Interviewer: The target is a DUF3887 domain-containing protein from Microvirga.

Target sequence: MMLTRRQALAGLAFCLVPATGMALERDTLFNVSTRLVEIYQAGDAAALHGMLSPDLQAQYSPDALASWLREVNAKFGPLQRISLPISGTRAYAIFAAYFERAPSDMFLELDPQGRVVVWTLKNDSGAVALRKR

Starting minibinder sequence: SELAERLRALLDERDPAAQRRRARRIAEFIVERYGVDSDREEGGVDDEELGDQLYWLHRALQRFAGDGAARPFPYRDERLIIEAVLERLAAQ

Predicted complex (target, then binder):
Amino acid sequence: MMLTRRQALAGLAFCLVPATGMALERDTLFNVSTRLVEIYQAGDAAALHGMLSPDLQAQYSPDALASWLREVNAKFGPLQRISLPISGTRAYAIFAAYFERAPSDMFLELDPQGRVVVWTLKNDSGAVALRKR
Amino acid sequence: SELAERLRALLDERDPAAQRRRARRIAEFIVERYGVDSDREEGGVDDEELGDQLYWLHRALQRFAGDGAARPFPYRDERLIIEAVLERLAAQ
Repeated sequence: MMLTRRQALAGLAFCLVPATGMALERDTLFNVSTRLVEIYQAGDAAALHGMLSPDLQAQYSPDALASWLREVNAKFGPLQRISLPISGTRAYAIFAAYFERAPSDMFLELDPQGRVVVWTLKNDSGAVALRKR
Repeated sequence: SELAERLRALLDERDPAAQRRRARRIAEFIVERYGVDSDREEGGVDDEELGDQLYWLHRALQRFAGDGAARPFPYRDERLIIEAVLERLAAQ
């Protein structure tokens, strides 16, 4: 953890630099999406909670996320893989998510710090979302 | 545009080996023409969304061209990525 504590040394500089220095890299969206696939496959509600923006963390307890993950698994089943981002920007995109039962549309949106603000899955059988109310 | 013509020719190609060669050449063309081979971007793309979409298209085509296993092209997601870029190009 603290081997990356160079972030702490940059903390003062971070406070002095506008948020423009926190612009998302193009690969961040895909890296987060890949991590979400792993989280889904593991059913890891605590890890999911750590991926969320502060607003979503306040809205969803880890227990609520465990329930949400169970609901998604019941509706969509095992997730095999996802595509690269299909349409959008480095901050939000549509993906194809390949569930064993059927493909679904996946939408993912990040805040400037790379935290999840919207994650939706939709197919003919249903839709689920994590998003601010 | 030349990119749009190349992408359409790729979608029409039926021979797997030719598909891989076309994909490789298009991925190279995207880098040379638009400079989108890194997440830090400058160069000839004013449309930020197109730049991001070209980055993902470039990566999709590189992955397909470099895949040693025979698989169909376009796979569903590759077609969708190509079509999204074609739509954005047409809006220019």

Designer: All structures and binding outcomes here are computed predictions, not measurements.

Interviewer: What do E41Q and R59I do to the binder?

Designer: They are predicted to improve binding. Loop residue 41 still only grazes target R26, and now R90 too. In helix 3, I59 gives up a salt bridge to target D27 and just brushes L84, while binder Q53 gains contact with target S87. These contacts don't clearly explain the gain, but this mutant becomes the reference.

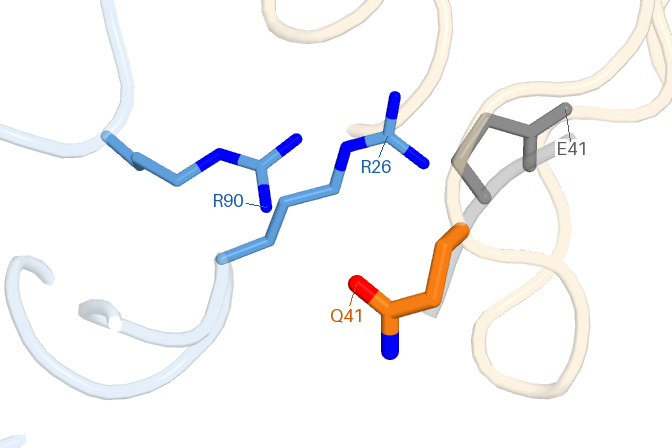
E41Q beside target R26 and R90, with the old side chain gray, the new one orange and target residues blue. These views use one predicted model apiece and draw its polar contacts as dashes; the text goes by what most predictions agree on, which may be fewer bonds.

Interviewer: What about Q41E with D52S?

Designer: That is a much poorer predicted binder. D52, in helix 3, forms salt bridges with target R26 and R90 and a hydrogen bond to the R90 backbone. Serine lacks its charge, but the mutant has no reliable placement, so the cause is uncertain.

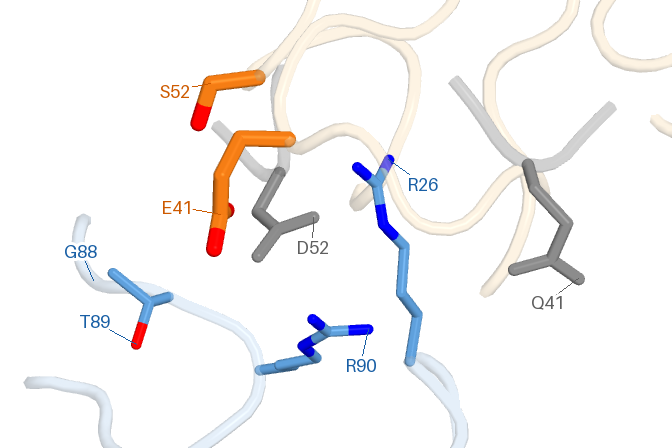
D52S and Q41E near target R26, T89 and R90.

Interviewer: And I30L, Q41E and Q53N?

Designer: The mutant scores far below the reference. Binder residues 30, in helix 2, and 41 make no lasting target contact. Q53 rests against target S87, whereas the shorter asparagine only skims G88, so lost reach may contribute.

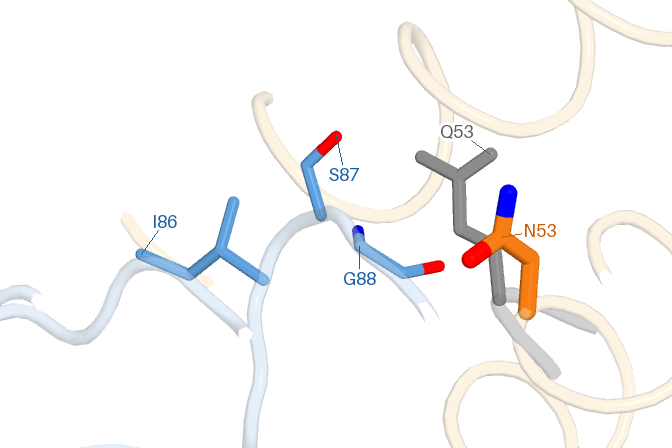
Q53N with target I86, S87 and G88.

Interviewer: Suppose A4L accompanies Q41E and Q53N instead.

Designer: Predicted binding is impaired, though less severely. Binder position 4, in helix 1, has no steady target contact, and N53 again loosens the contact with target S87. Binder A84 also leaves target I86. The shared mutations are suspects, but neither is isolated.

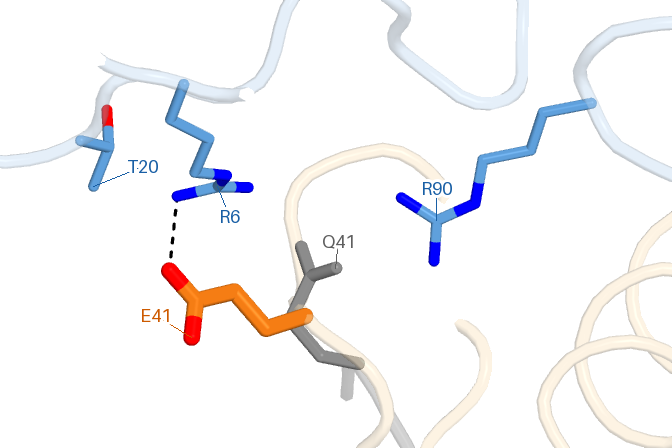
Q41E with target R6, T20 and R90.

Interviewer: How do G51E, W56Y and F73P fare?

Designer: They make a poorer predicted binder. In helix 3, W56 lies against target D27, F30, L84 and P85. Tyrosine keeps P85 and hydrogen-bonds to the R26 backbone, but covers less nonpolar surface. That may outweigh the new salt bridge from E51 to target R26. Binder loop position 73 makes no steady contact.

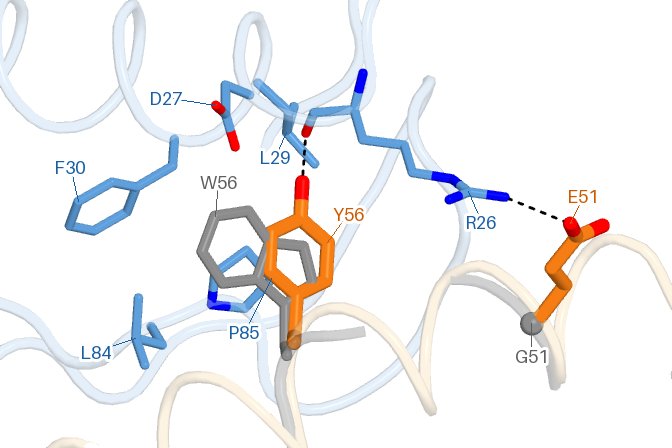
W56Y and G51E among target R26, F30, L84 and P85.

Interviewer: What happens with D52P, D77N and L80R?

Designer: The mutant falls far below the reference, with no trustworthy pose. In helix 4, D77 normally pairs with target R81, and L80 sits on target I86. Losing that charge, putting arginine against a nonpolar residue or straining helix 3 with proline could each hurt.

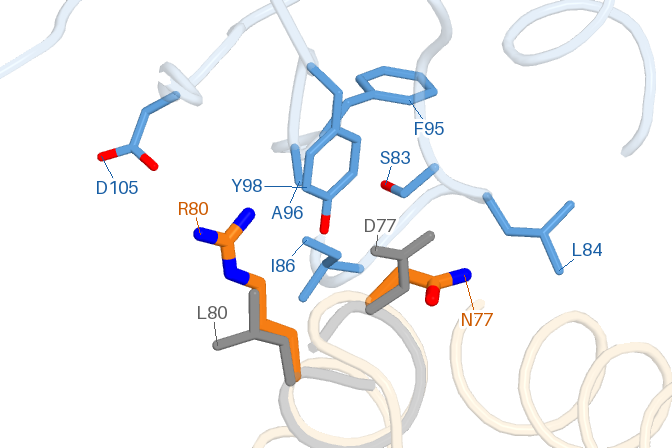
D77N and L80R overlaid on the reference pose, near target S83, I86 and Y98.

Interviewer: Take E42M, A60G and D77Y.

Designer: They are predicted to impair binding greatly, and the docking becomes uncertain. The mutations remove the acids that pair with target R90 and R81, loop residue E42 and D77 respectively. Glycine at 60, beside target L84, may also destabilize helix 3.

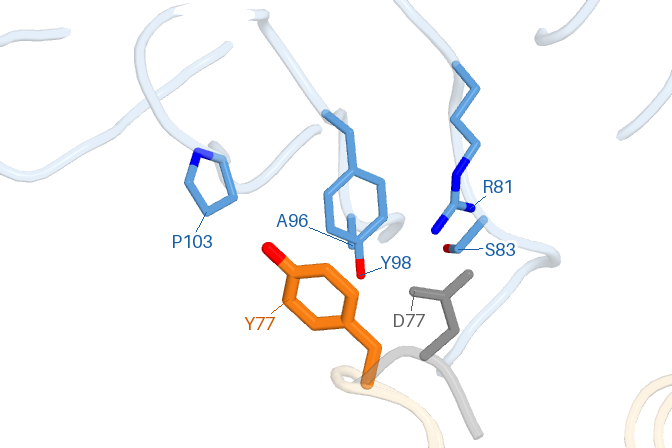
D77Y overlaid on the reference pose, near target R81, S83 and Y98.

Interviewer: What about Q41D, D52I and A84M?

Designer: This one scores about level with the reference, which stays. I52 lies against target R26, T89 and R90 without the salt bridges, suggesting that an acid here is dispensable. D41 has no lasting contact, and binder M84, in helix 4, only brushes target I86, where alanine fits closely.

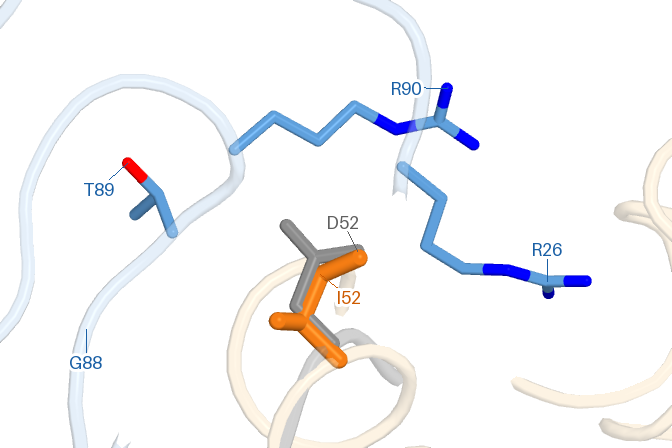
D52I beside target R26, T89 and R90.

Interviewer: And Q41E with D77S?

Designer: It is a far poorer predicted binder, with no dependable placement. Serine cannot replace the salt bridge from D77 to target R81, a plausible cause, although Q41E could contribute.

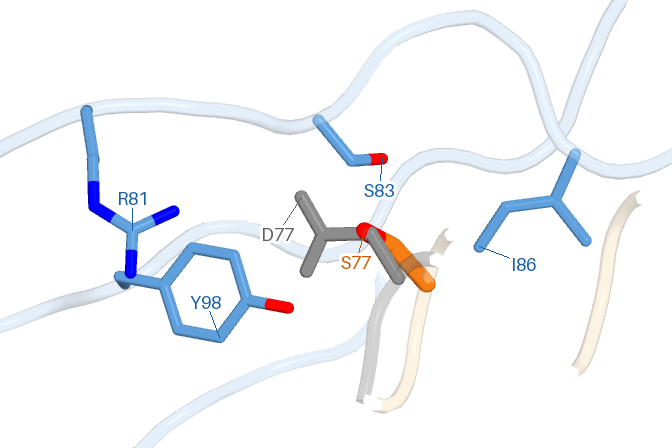
D77S near target R81, S83 and Y98.

Interviewer: How about R40G, A60G and L80E?

Designer: That mutant scores far below the reference. Loop residue 40 and residue 60 still just graze target R26 and L84, respectively. E80 loses leucine's close contact with target I86, probably because a carboxylate suits that nonpolar surface poorly. Binder E49 and D52 also come off target T89.

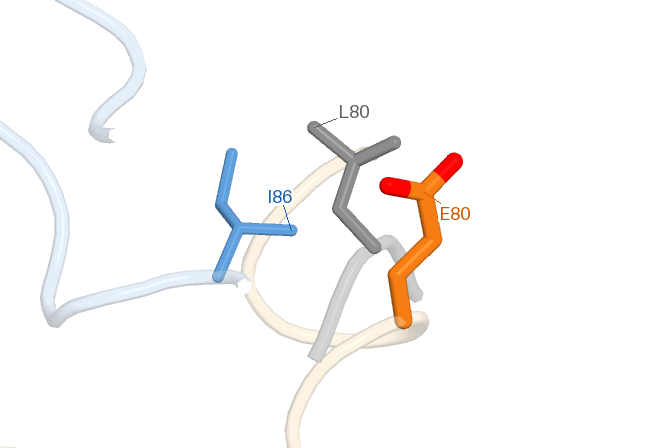
L80E beside target I86.

Interviewer: What do Q41M and D52A give?

Designer: A much poorer predicted binder, without a convincing pose. Alanine offers neither aspartate's polar bonds to target R26 and R90 nor isoleucine's bulk, but its effect can't be separated from Q41M.

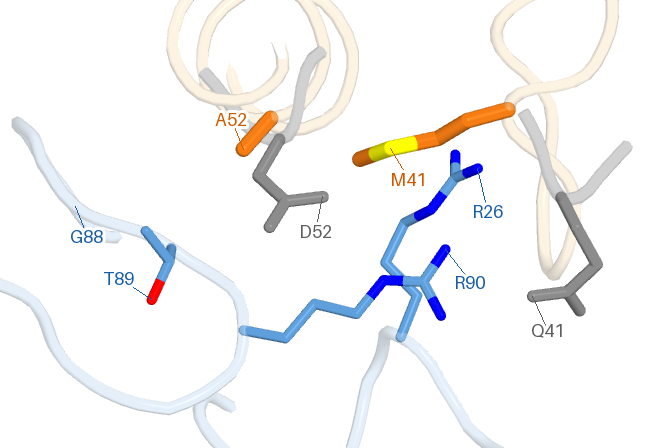
D52A and Q41M near target R26, T89 and R90.

Interviewer: And R40M with Y55R?

Designer: Predicted binding is badly impaired. Y55, in helix 3, rests on target R26 and D27 and hydrogen-bonds to D27. Arginine forms a salt bridge with D27 but brings positive charge close to R26, which may repel it. Binder D52 also loses its pairing with R26, while residue 40 remains marginal.

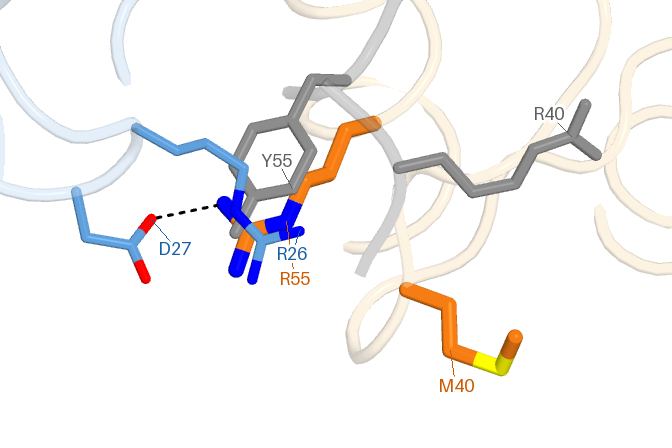
Y55R and R40M with target R26 and D27.

Interviewer: What follows from Q53M and A60D?

Designer: The mutant lands far below the reference. M53 only skims target I86, S87 and G88, losing glutamine's firmer contact with S87. D60 presses a charge against nonpolar target L84. Either could be costly.

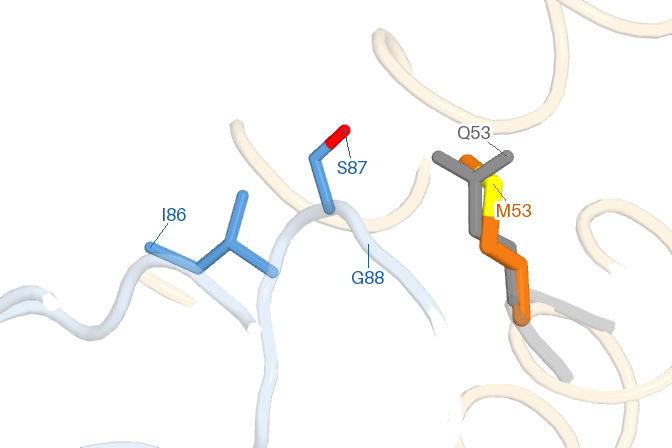
Q53M with target I86, S87 and G88.

Interviewer: What about E49R and D77S?

Designer: They are predicted to impair binding. R49, in helix 3, keeps glutamate's contacts with target G88 and T89. S77 loses the salt bridge to target R81 and hardly reaches S83 and Y98. Binder W56 also shifts off target D27 and F30, so the damage may be spread across the interface.

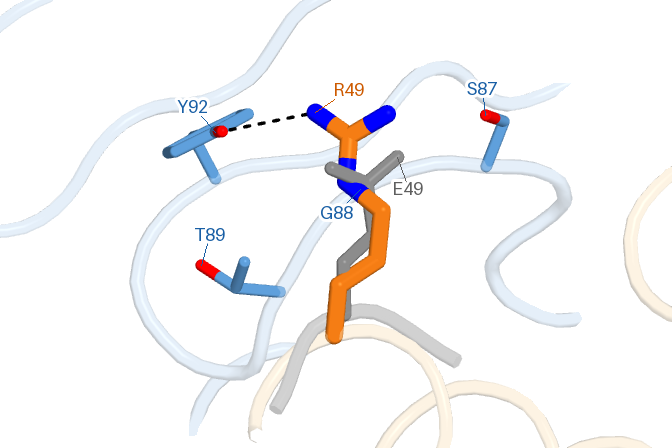
E49R near target S87, G88 and T89.

Interviewer: And Q41E, D52S and I59R together?

Designer: This is a better predicted binder, and it becomes the reference. R59 regains its salt bridge to target D27 and lies against L84. S52 contacts target T89, while binder E41 and E48 pair with target R90, despite E41 nearing the target's acidic E25. Only R59 distinguishes this from the earlier Q41E and D52S mutant, so arginine matters in this setting, probably by anchoring helix 3.

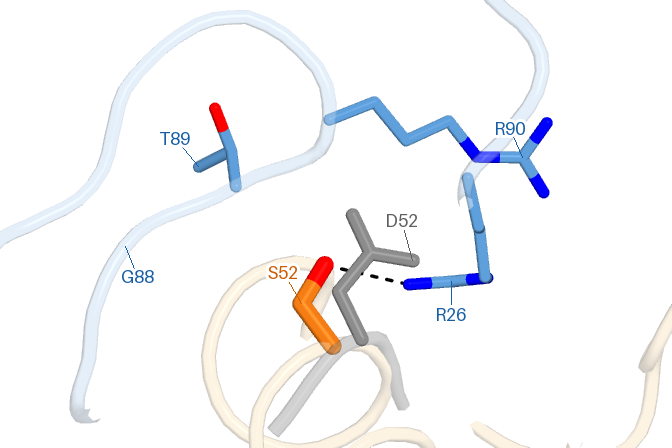
D52S beside target R26, T89 and R90.

Interviewer: What do W56L and R63L do?

Designer: They greatly impair predicted binding and leave no reliable pose. Leucine probably cannot span target F30, L84 and P85 as tryptophan does. R63, further along helix 3, only grazes target F30 and L84, making W56L the likelier cause, though unproven.

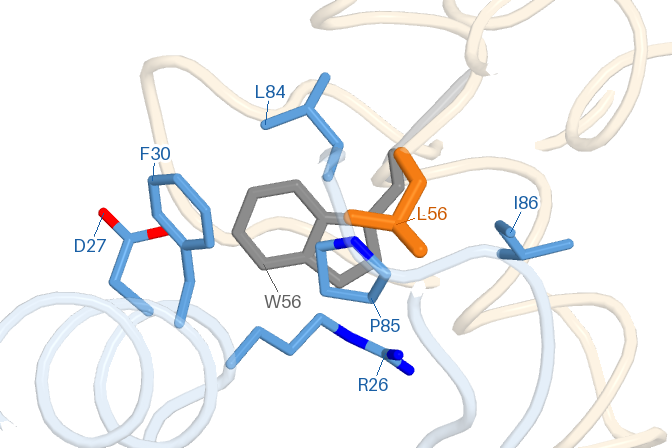
W56L overlaid on the reference pose, near target F30, L84 and P85.

Interviewer: And Y55L with A60G?

Designer: That scores far below the reference, again with uncertain docking. Leucine lacks the ring that rests on target R26 and the hydroxyl that can bond to D27. Glycine may weaken the helix too.

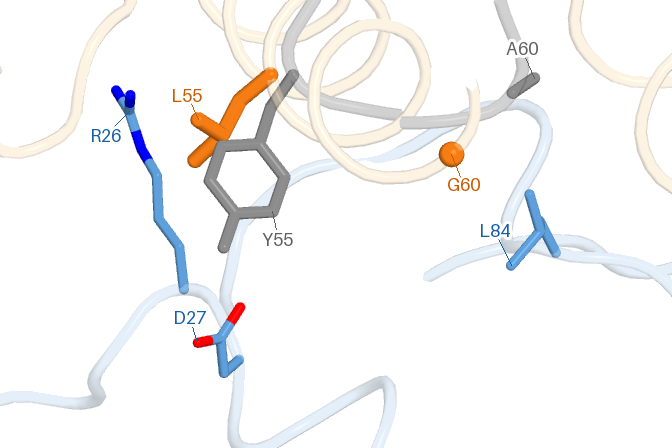
Y55L and A60G near target R26, D27 and L84.

Interviewer: Which design comes out best overall?

Designer: The Q41E, D52S and I59R mutant, a far better predicted binder than the start. Two of those mutations restore original residues, so D52S is the only net change and accounts for that gain. Serine may let neighboring glutamates engage target R90 instead, but that is an inference.

Final sequence: SELAERLRALLDERDPAAQRRRARRIAEFIVERYGVDSDREEGGVDDEELGSQLYWLHRALQRFAGDGAARPFPYRDERLIIEAVLERLAAQ

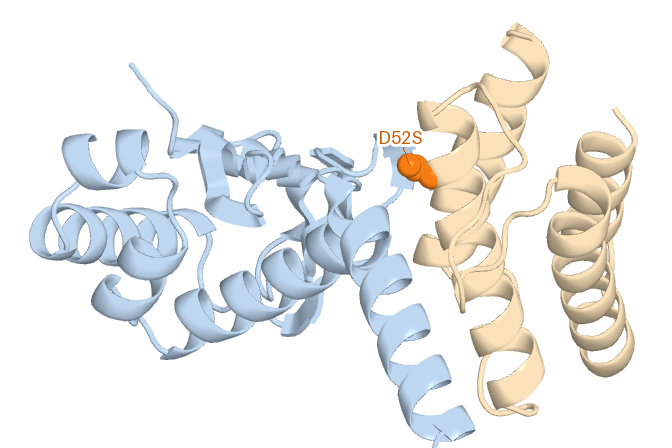
The final complex, with the target pale blue, the binder pale orange and the side chain differing from the start as orange spheres.

Interviewer: So what does this target want from a binder?

Designer: The predictions favor a large aromatic, W56, over target F30, L84 and P85, with Y55 against target R26 and D27, and Q53 reaching target S87. In helix 4, they favor nonpolar L80, I81 and A84 on target I86, and acidic D77 facing target R81.

Positions 52 and 59 seem to work together. Serine at 52 is favored when R59 pairs with target D27, with binder E41 and E48 meeting target R90, but it fares badly alongside I59.

The predictions argue against shrinking W56, replacing Y55 or Q53, removing the charge at 77, putting charges at 60 or 80, and introducing glycine or proline into helix 3. Those cautions come from combined mutations, so each is less certain individually.